# Side-chain choices for a minibinder against an ABC transporter ATPase

A phenylalanine on a target helix sat at the centre of this site, with small and aliphatic residues beside it and charged ones around the rim. It belongs to a multidrug ABC transporter ATPase from Brachybacterium.

Target sequence, possibly one domain of the protein: MSPRSQPADPVTGSDPPAVQFDGIGVVRDEAVLLLEATGSVDSGGILAVTGPNGAGKTTLLCTVAGILEPTSGQVRVNGRVPDDRDRAFRRSLAALIGPPQTARDLTIAEHLQFIAATWGARAGQAREKAGELLAELDIAQLGSRYPHELSSGQTQLASIALTLARPFDVLVLDEPEQRLDPDRLGLVIAALQRRTHEGAALMIASHSPRLVDELATDVLEIDW

Starting minibinder, 63 residues: MSEFLKMLRDLSKEELSKEIKKALKEFFELMDDGNFDPNDPDQQEKLNRFYESIEVLEEVWLR

Predicted starting complex, target first:
Amino acid sequence: MSPRSQPADPVTGSDPPAVQFDGIGVVRDEAVLLLEATGSVDSGGILAVTGPNGAGKTTLLCTVAGILEPTSGQVRVNGRVPDDRDRAFRRSLAALIGPPQTARDLTIAEHLQFIAATWGARAGQAREKAGELLAELDIAQLGSRYPHELSSGQTQLASIALTLARPFDVLVLDEPEQRLDPDRLGLVIAALQRRTHEGAALMIASHSPRLVDELATDVLEIDW
Amino acid sequence: MSEFLKMLRDLSKEELSKEIKKALKEFFELMDDGNFDPNDPDQQEKLNRFYESIEVLEEVWLR
Repeated sequence: MSPRSQPADPVTGSDPPAVQFDGIGVVRDEAVLLLEATGSVDSGGILAVTGPNGAGKTTLLCTVAGILEPTSGQVRVNGRVPDDRDRAFRRSLAALIGPPQTARDLTIAEHLQFIAATWGARAGQAREKAGELLAELDIAQLGSRYPHELSSGQTQLASIALTLARPFDVLVLDEPEQRLDPDRLGLVIAALQRRTHEGAALMIASHSPRLVDELATDVLEIDW
Repeated sequence: MSEFLKMLRDLSKEELSKEIKKALKEFFELMDDGNFDPNDPDQQEKLNRFYESIEVLEEVWLR
């Protein structure tokens, strides 16, 4: 039986969805990575993507993030075809799918400052943004650490901070709850709520019932 | 593409990491209070090289 998504009903008279995907399928090297997915998420909304490992959650997120071209179907992010090689697209969408690449010789704070500077922050702004993100996730003490000096849970929080340092209208996260104890997950949930209150649209693949219950405005279950 | 940007794109990941750390340090030294003159073309050139360095980092490392 093919996995089935429920299409989101648009609100009458509202703006188009921030993310819209219709009949997305992915086949690579004769393997079906995602059979079919249809859904959307509005600005300020959160679509949780659920289902067992291997069902295609990460694959769907990769198509939305412009990392992977779908074999069939169409995806739009604020009217654009996703392409992570396009800087204008990357300005509108930030993604955390798998571990981010990091520079060995930069501390966590320096990574955050570089990201802010890449998108136009001046030195004082870059320092302030880095400090605010570290404080928000309660990892200010990790700012002077290098990536290889972090535990797995600390690495997850730092990875979320690196992602949040970018500008975005759409945020795509693959299992952001992984490796986090309940208090840390609470900080992440609060940080994500703040971004949706600011108008961001979120797509989150998650196994956490708490994350889904506290954040999601809609749920897409992928099970094939 | 500038000659500096071309040089950066040819570096190994280890070499690039060190150049980006240097670029970040130079950025803060240039842009801290009292150091930056927006009318100085040499300082503008340094700022442009910094942003080229960050562009490479963002494309290759921090995407």

That phenylalanine, target F114, was surrounded by I20 and L24 from the binder's second helix and F50, I54 and L57 from its third. All structures here were predicted, and every effect on binding was judged by scoring those models, with nothing measured. Each variant was made from the incumbent, the best design so far, and compared with it.

## 1. K13T

Binder K13, in helix 2, only grazed target Q101. With threonine there, predicted binding was essentially unchanged, and the starting design remained the incumbent. T13 made no lasting contact with the target, suggesting that the lysine had contributed little in this design.

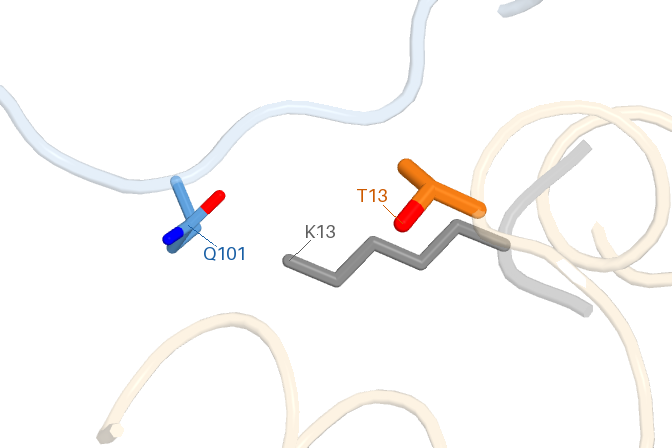
K13T beside target Q101, with the old side chain in gray, the new one in orange and the target's residues in blue. Here and below, any dashes link polar atoms that lie close in one sampled model; the text counts only contacts that most of the models share.

## 2. S17H and K21I

In helix 2, binder S17 touched target A103 and hydrogen-bonded to D105. Binder K21 lay against target D105 and L106, hydrogen-bonded to the D105 backbone and formed a salt bridge with E110.

The calculation disfavored the pair, and the binder could not be placed reliably. Isoleucine cannot reproduce lysine's polar bonds, and histidine may crowd the target loop, so either mutation could have been responsible.

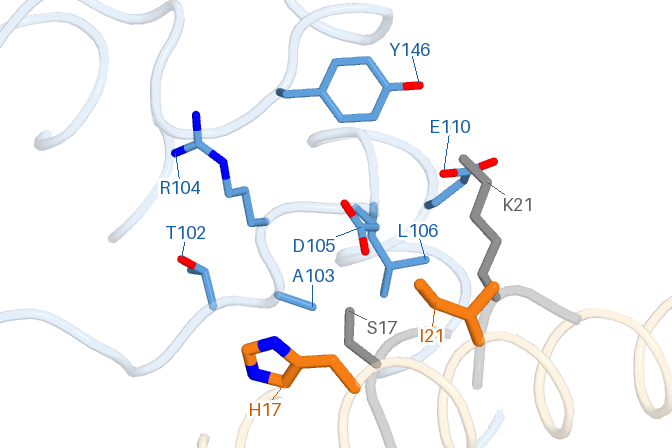
S17H and K21I with target A103, D105, L106, E110 and their neighbours.

## 3. E58Q

Binder E58, in helix 3, formed salt bridges with target R87 and R90 and rested on T118. The predicted effect of glutamine was negative. No trustworthy complex emerged, but because glutamine is nearly the same size as glutamate, losing the negative charge beside the arginines was the likely cause.

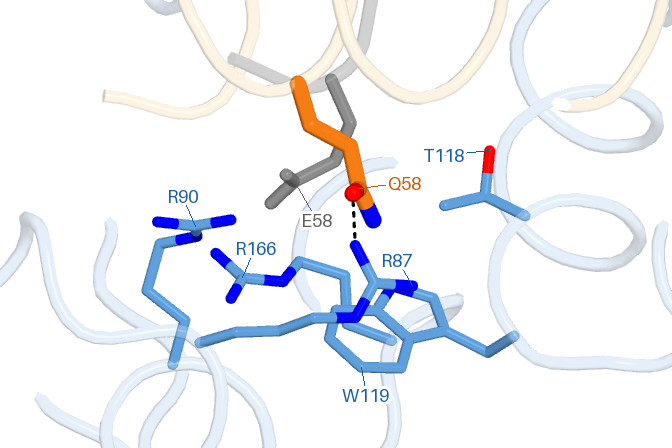
E58Q among target R87, R90, T118, W119 and R166.

## 4. K21M

This mutation changed only binder K21, the partner of target E110 and the D105 backbone. Predicted binding was weaker, and the binder's position was uncertain. Methionine keeps a long, flexible chain but lacks the charged amine, which suggests that nonpolar contact with target L106 was not enough.

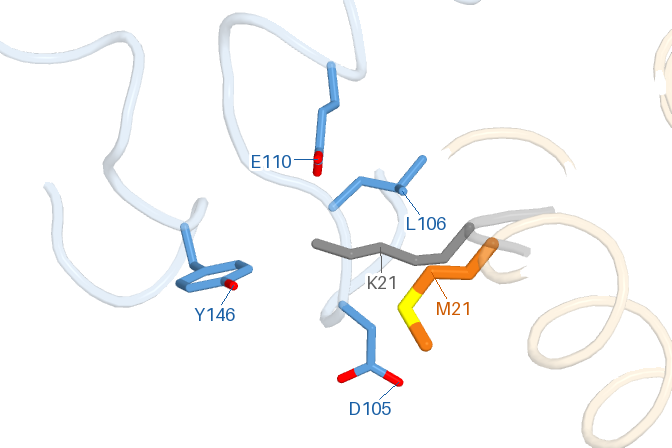
K21M beside target D105, L106, E110 and Y146.

## 5. W61H

Binder W61, at the end of helix 3, covered target loop residues Q101, T102 and A103. Histidine was inferior by the score and gave no dependable model of the interface. Its smaller, more polar ring may have covered this stretch of loop less well.

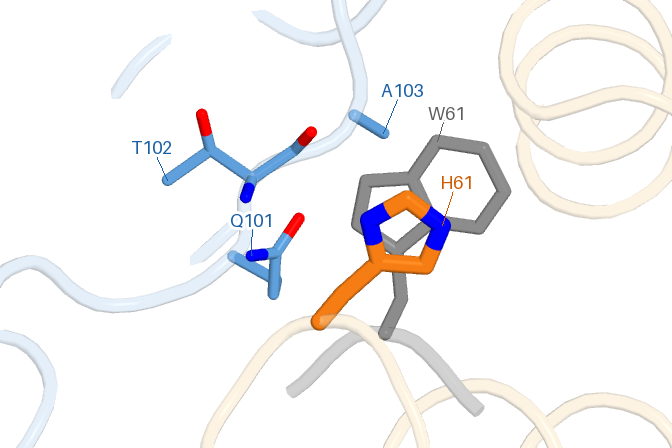
W61H against target Q101, T102 and A103.

## 6. R63E

The binder's last residue, R63, sat in a short tail, forming a salt bridge with target D84 and leaning on R85. Reversing its charge was predicted to be harmful. The model was too uncertain to show new contacts, though glutamate would lose the salt bridge and might repel target D84.

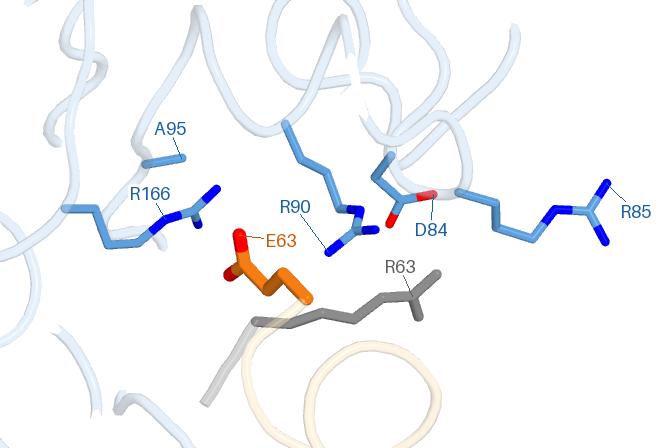
R63E near target D84, R85, R90, A95 and R166.

## 7. K21Y and F28R

Both mutations fell in helix 2, where binder K21 bonded to target D105 and E110, and binder F28 lay against target Q113, A123 and R127. Together they had a negative predicted effect, leaving the docking unresolved.

Tyrosine removes the charge that paired with target E110, while arginine brings a positive charge toward target R127. Both are plausible costs, but their shares could not be separated.

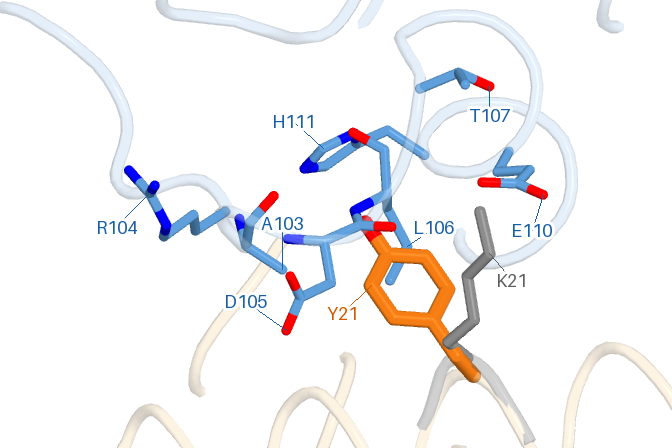
K21Y, with the variant laid onto the earlier design's pose, near target D105, L106, E110 and H111.

## 8. I20V and F27E

In helix 2, binder I20 touched target L106 and F114, while binder F27 covered target A117 and A123. This variant was disfavored by the calculation and had no reliable placement. Valine shortens the reach toward target F114, and glutamate puts a charge against a nonpolar patch. Either or both may have mattered.

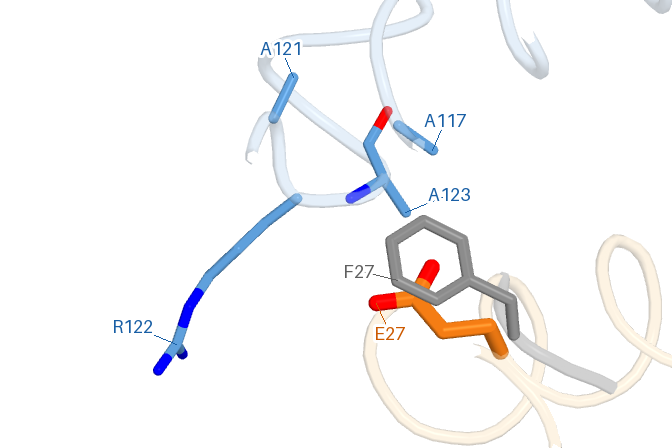
F27E beside target A117, A121, R122 and A123.

## 9. R63L

Here binder R63, which contacted target D84 and R85, became an uncharged leucine. Predicted binding weakened, and the starting design was still the incumbent. No convincing complex was modelled. Since both an acidic and a nonpolar replacement fared worse, the salt bridge to target D84 was probably useful in itself.

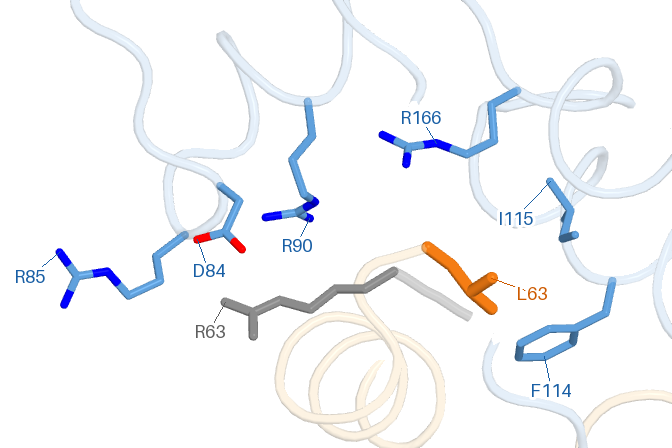
R63L with target D84, R85, R90, F114, I115 and R166.

## 10. F27W

Binder F27, resting on target A117 and A123, was enlarged to tryptophan. Predicted binding was far stronger, and this variant became the incumbent.

W27 kept both alanine contacts and also reached target R122. Alanines leave room for a broad ring, and the indole probably filled that shallow surface more completely. Elsewhere in the helix, binder S17 gained a hydrogen bond to the target R104 backbone, and the backbone of binder K18 gained one to target D105.

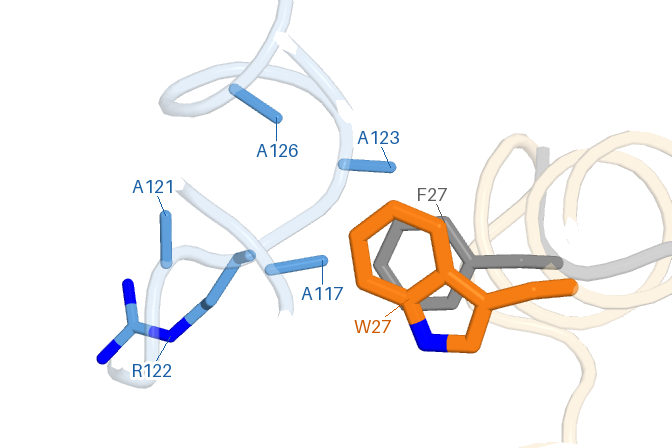
F27W against target A117, A121, R122, A123 and A126.

## 11. W27V

Binder W27, spanning target A117, R122 and A123, was replaced with valine. The variant was far inferior by the score, so tryptophan stayed. Its contacts could not be read with confidence, but a short, branched side chain probably could not cover the patch. Valine is also less suited to a helix.

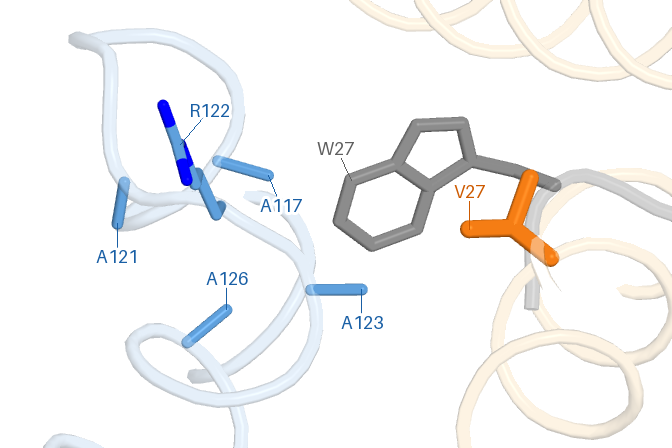
W27V beside target A117, A121, R122, A123 and A126.

## 12. E14D and I20L

In helix 2, binder E14 just brushed target D105, and binder I20 contacted target L106 and F114. The pair was predicted to be helpful, and both mutations joined W27 in the incumbent.

D14 made only glancing contact with target R104 and D105, while L20 kept target F114 but lost L106. These contacts do not explain the gain. Leucine's preference for helices may have helped, but neither mutation was tested alone.

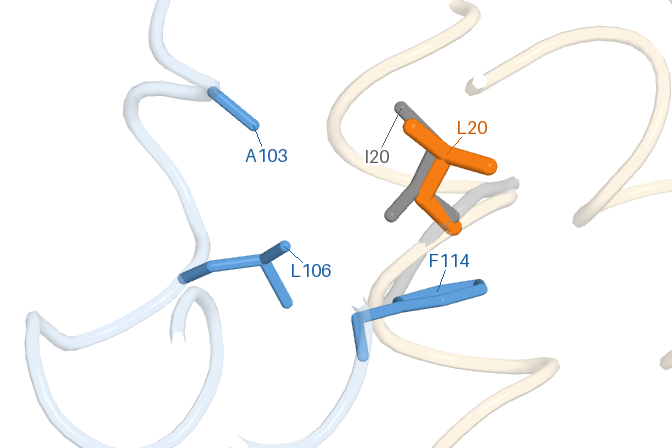
I20L with target A103, L106 and F114.

## 13. L57F

Binder L57, in helix 3, sat against target F114. The calculation favored phenylalanine, which was carried forward.

F57 touched both target F114 and I115, so the larger ring probably filled out the hydrophobic centre. New hydrogen bonds linked binder K21 to target Y146 and binder W61 to the target T102 backbone. Binder R63 also came close to target R90, a potentially repulsive pairing.

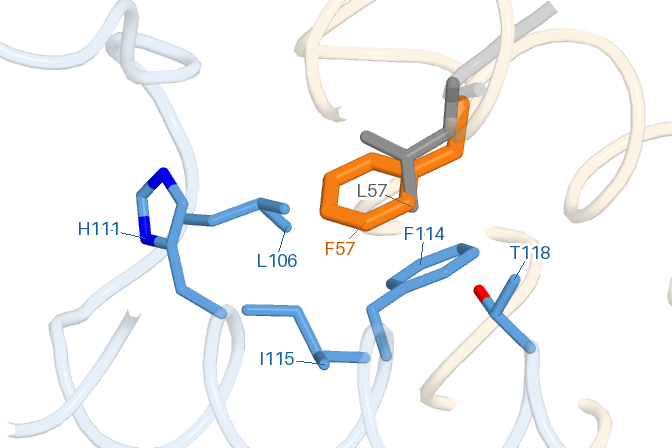
L57F among target L106, H111, F114, I115 and T118.

## 14. K13R and L24A

In the incumbent's second helix, K13 now hydrogen-bonded to target Q101, and L24 lay against target E110 and F114. The predicted effect of the two mutations was strongly negative, and neither was kept.

R13 preserved the bond to target Q101, while A24 still touched target F114 but no longer E110. Binder K21 lost its bond to the target D105 backbone, and binder K18 traded its salt bridge with D105 for a hydrogen bond from its own backbone. A gap left by removing leucine seems the likelier cause, although L24A was not isolated.

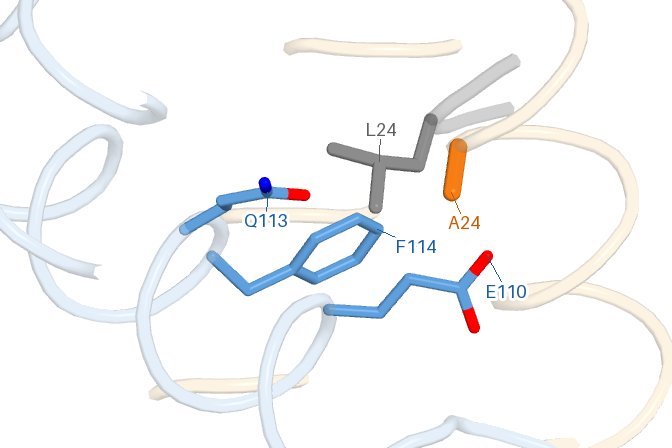
L24A beside target E110, Q113 and F114.

## 15. I54T and W61Y

In helix 3, binder I54 contacted target F114, A117 and T118. Binder W61 covered target Q101 through A103 and hydrogen-bonded to the T102 backbone. The double mutant was superior by the score and became the incumbent.

T54 retained target F114 and T118 but lost A117, and Y61 covered the same loop without the hydrogen bond. Binder K18 also lost its salt bridge with target D105, and binder L62 its contact with target T118. These losses leave the improvement unexplained, and neither mutation can be credited alone.

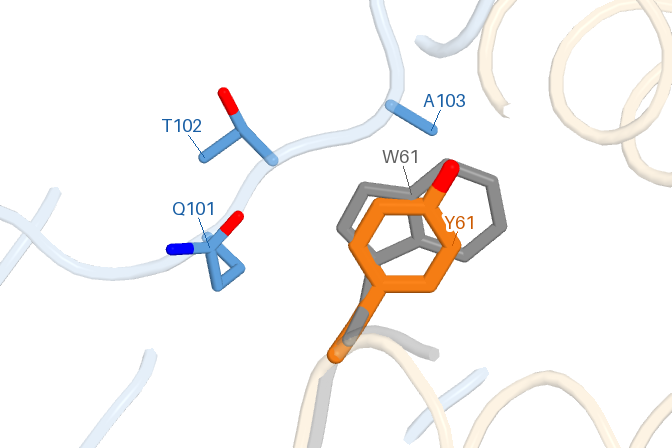
W61Y against target Q101, T102 and A103.

## The best design and what the target wants

The best design was variant 15, carrying E14D, I20L, F27W, I54T, L57F and W61Y. Its interface was modelled with confidence, and its predicted binding was far stronger than that of the start.

Final sequence: MSEFLKMLRDLSKDELSKELKKALKEWFELMDDGNFDPNDPDQQEKLNRFYESTEVFEEVYLR

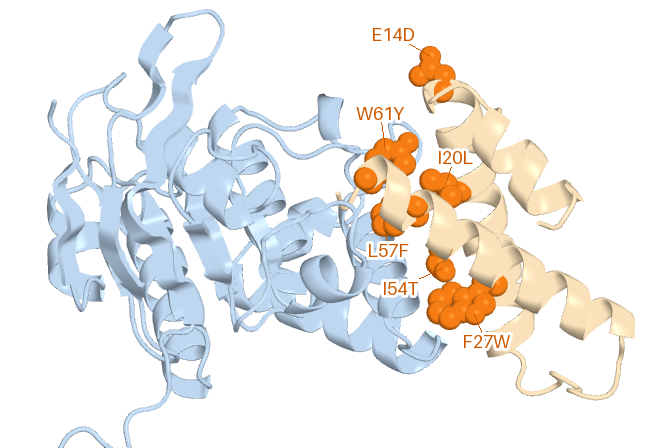
The final complex, with the target in pale blue, the binder in pale orange and the side chains that differ from the start as orange spheres.

The predictions favored a well-filled, mostly hydrophobic centre around target F114, supplied by binder L20, L24, F50 and F57, with threonine accommodated at 54. The clearest gains came from larger aromatic side chains: tryptophan at binder position 27, over target A117, R122 and A123, and phenylalanine at binder position 57, against target F114 and I115. Binder F28 extended the covered surface, and position 61 accepted tryptophan or tyrosine against the target loop.

At the rim, the calculations favored complementary charges: binder K21 for target E110 and the D105 backbone, binder E58 for target R87 and R90, and binder R63 for target D84. Binder D32 also paired with target R127 but was never varied.

The predictions argued against removing the charge at binder positions 21, 58 or 63, and against valine at 27 or histidine at 61. With less certainty, because each came with a second mutation, they also disfavored histidine at 17, valine at 20, alanine at 24 and charged replacements for the rings at 27 and 28.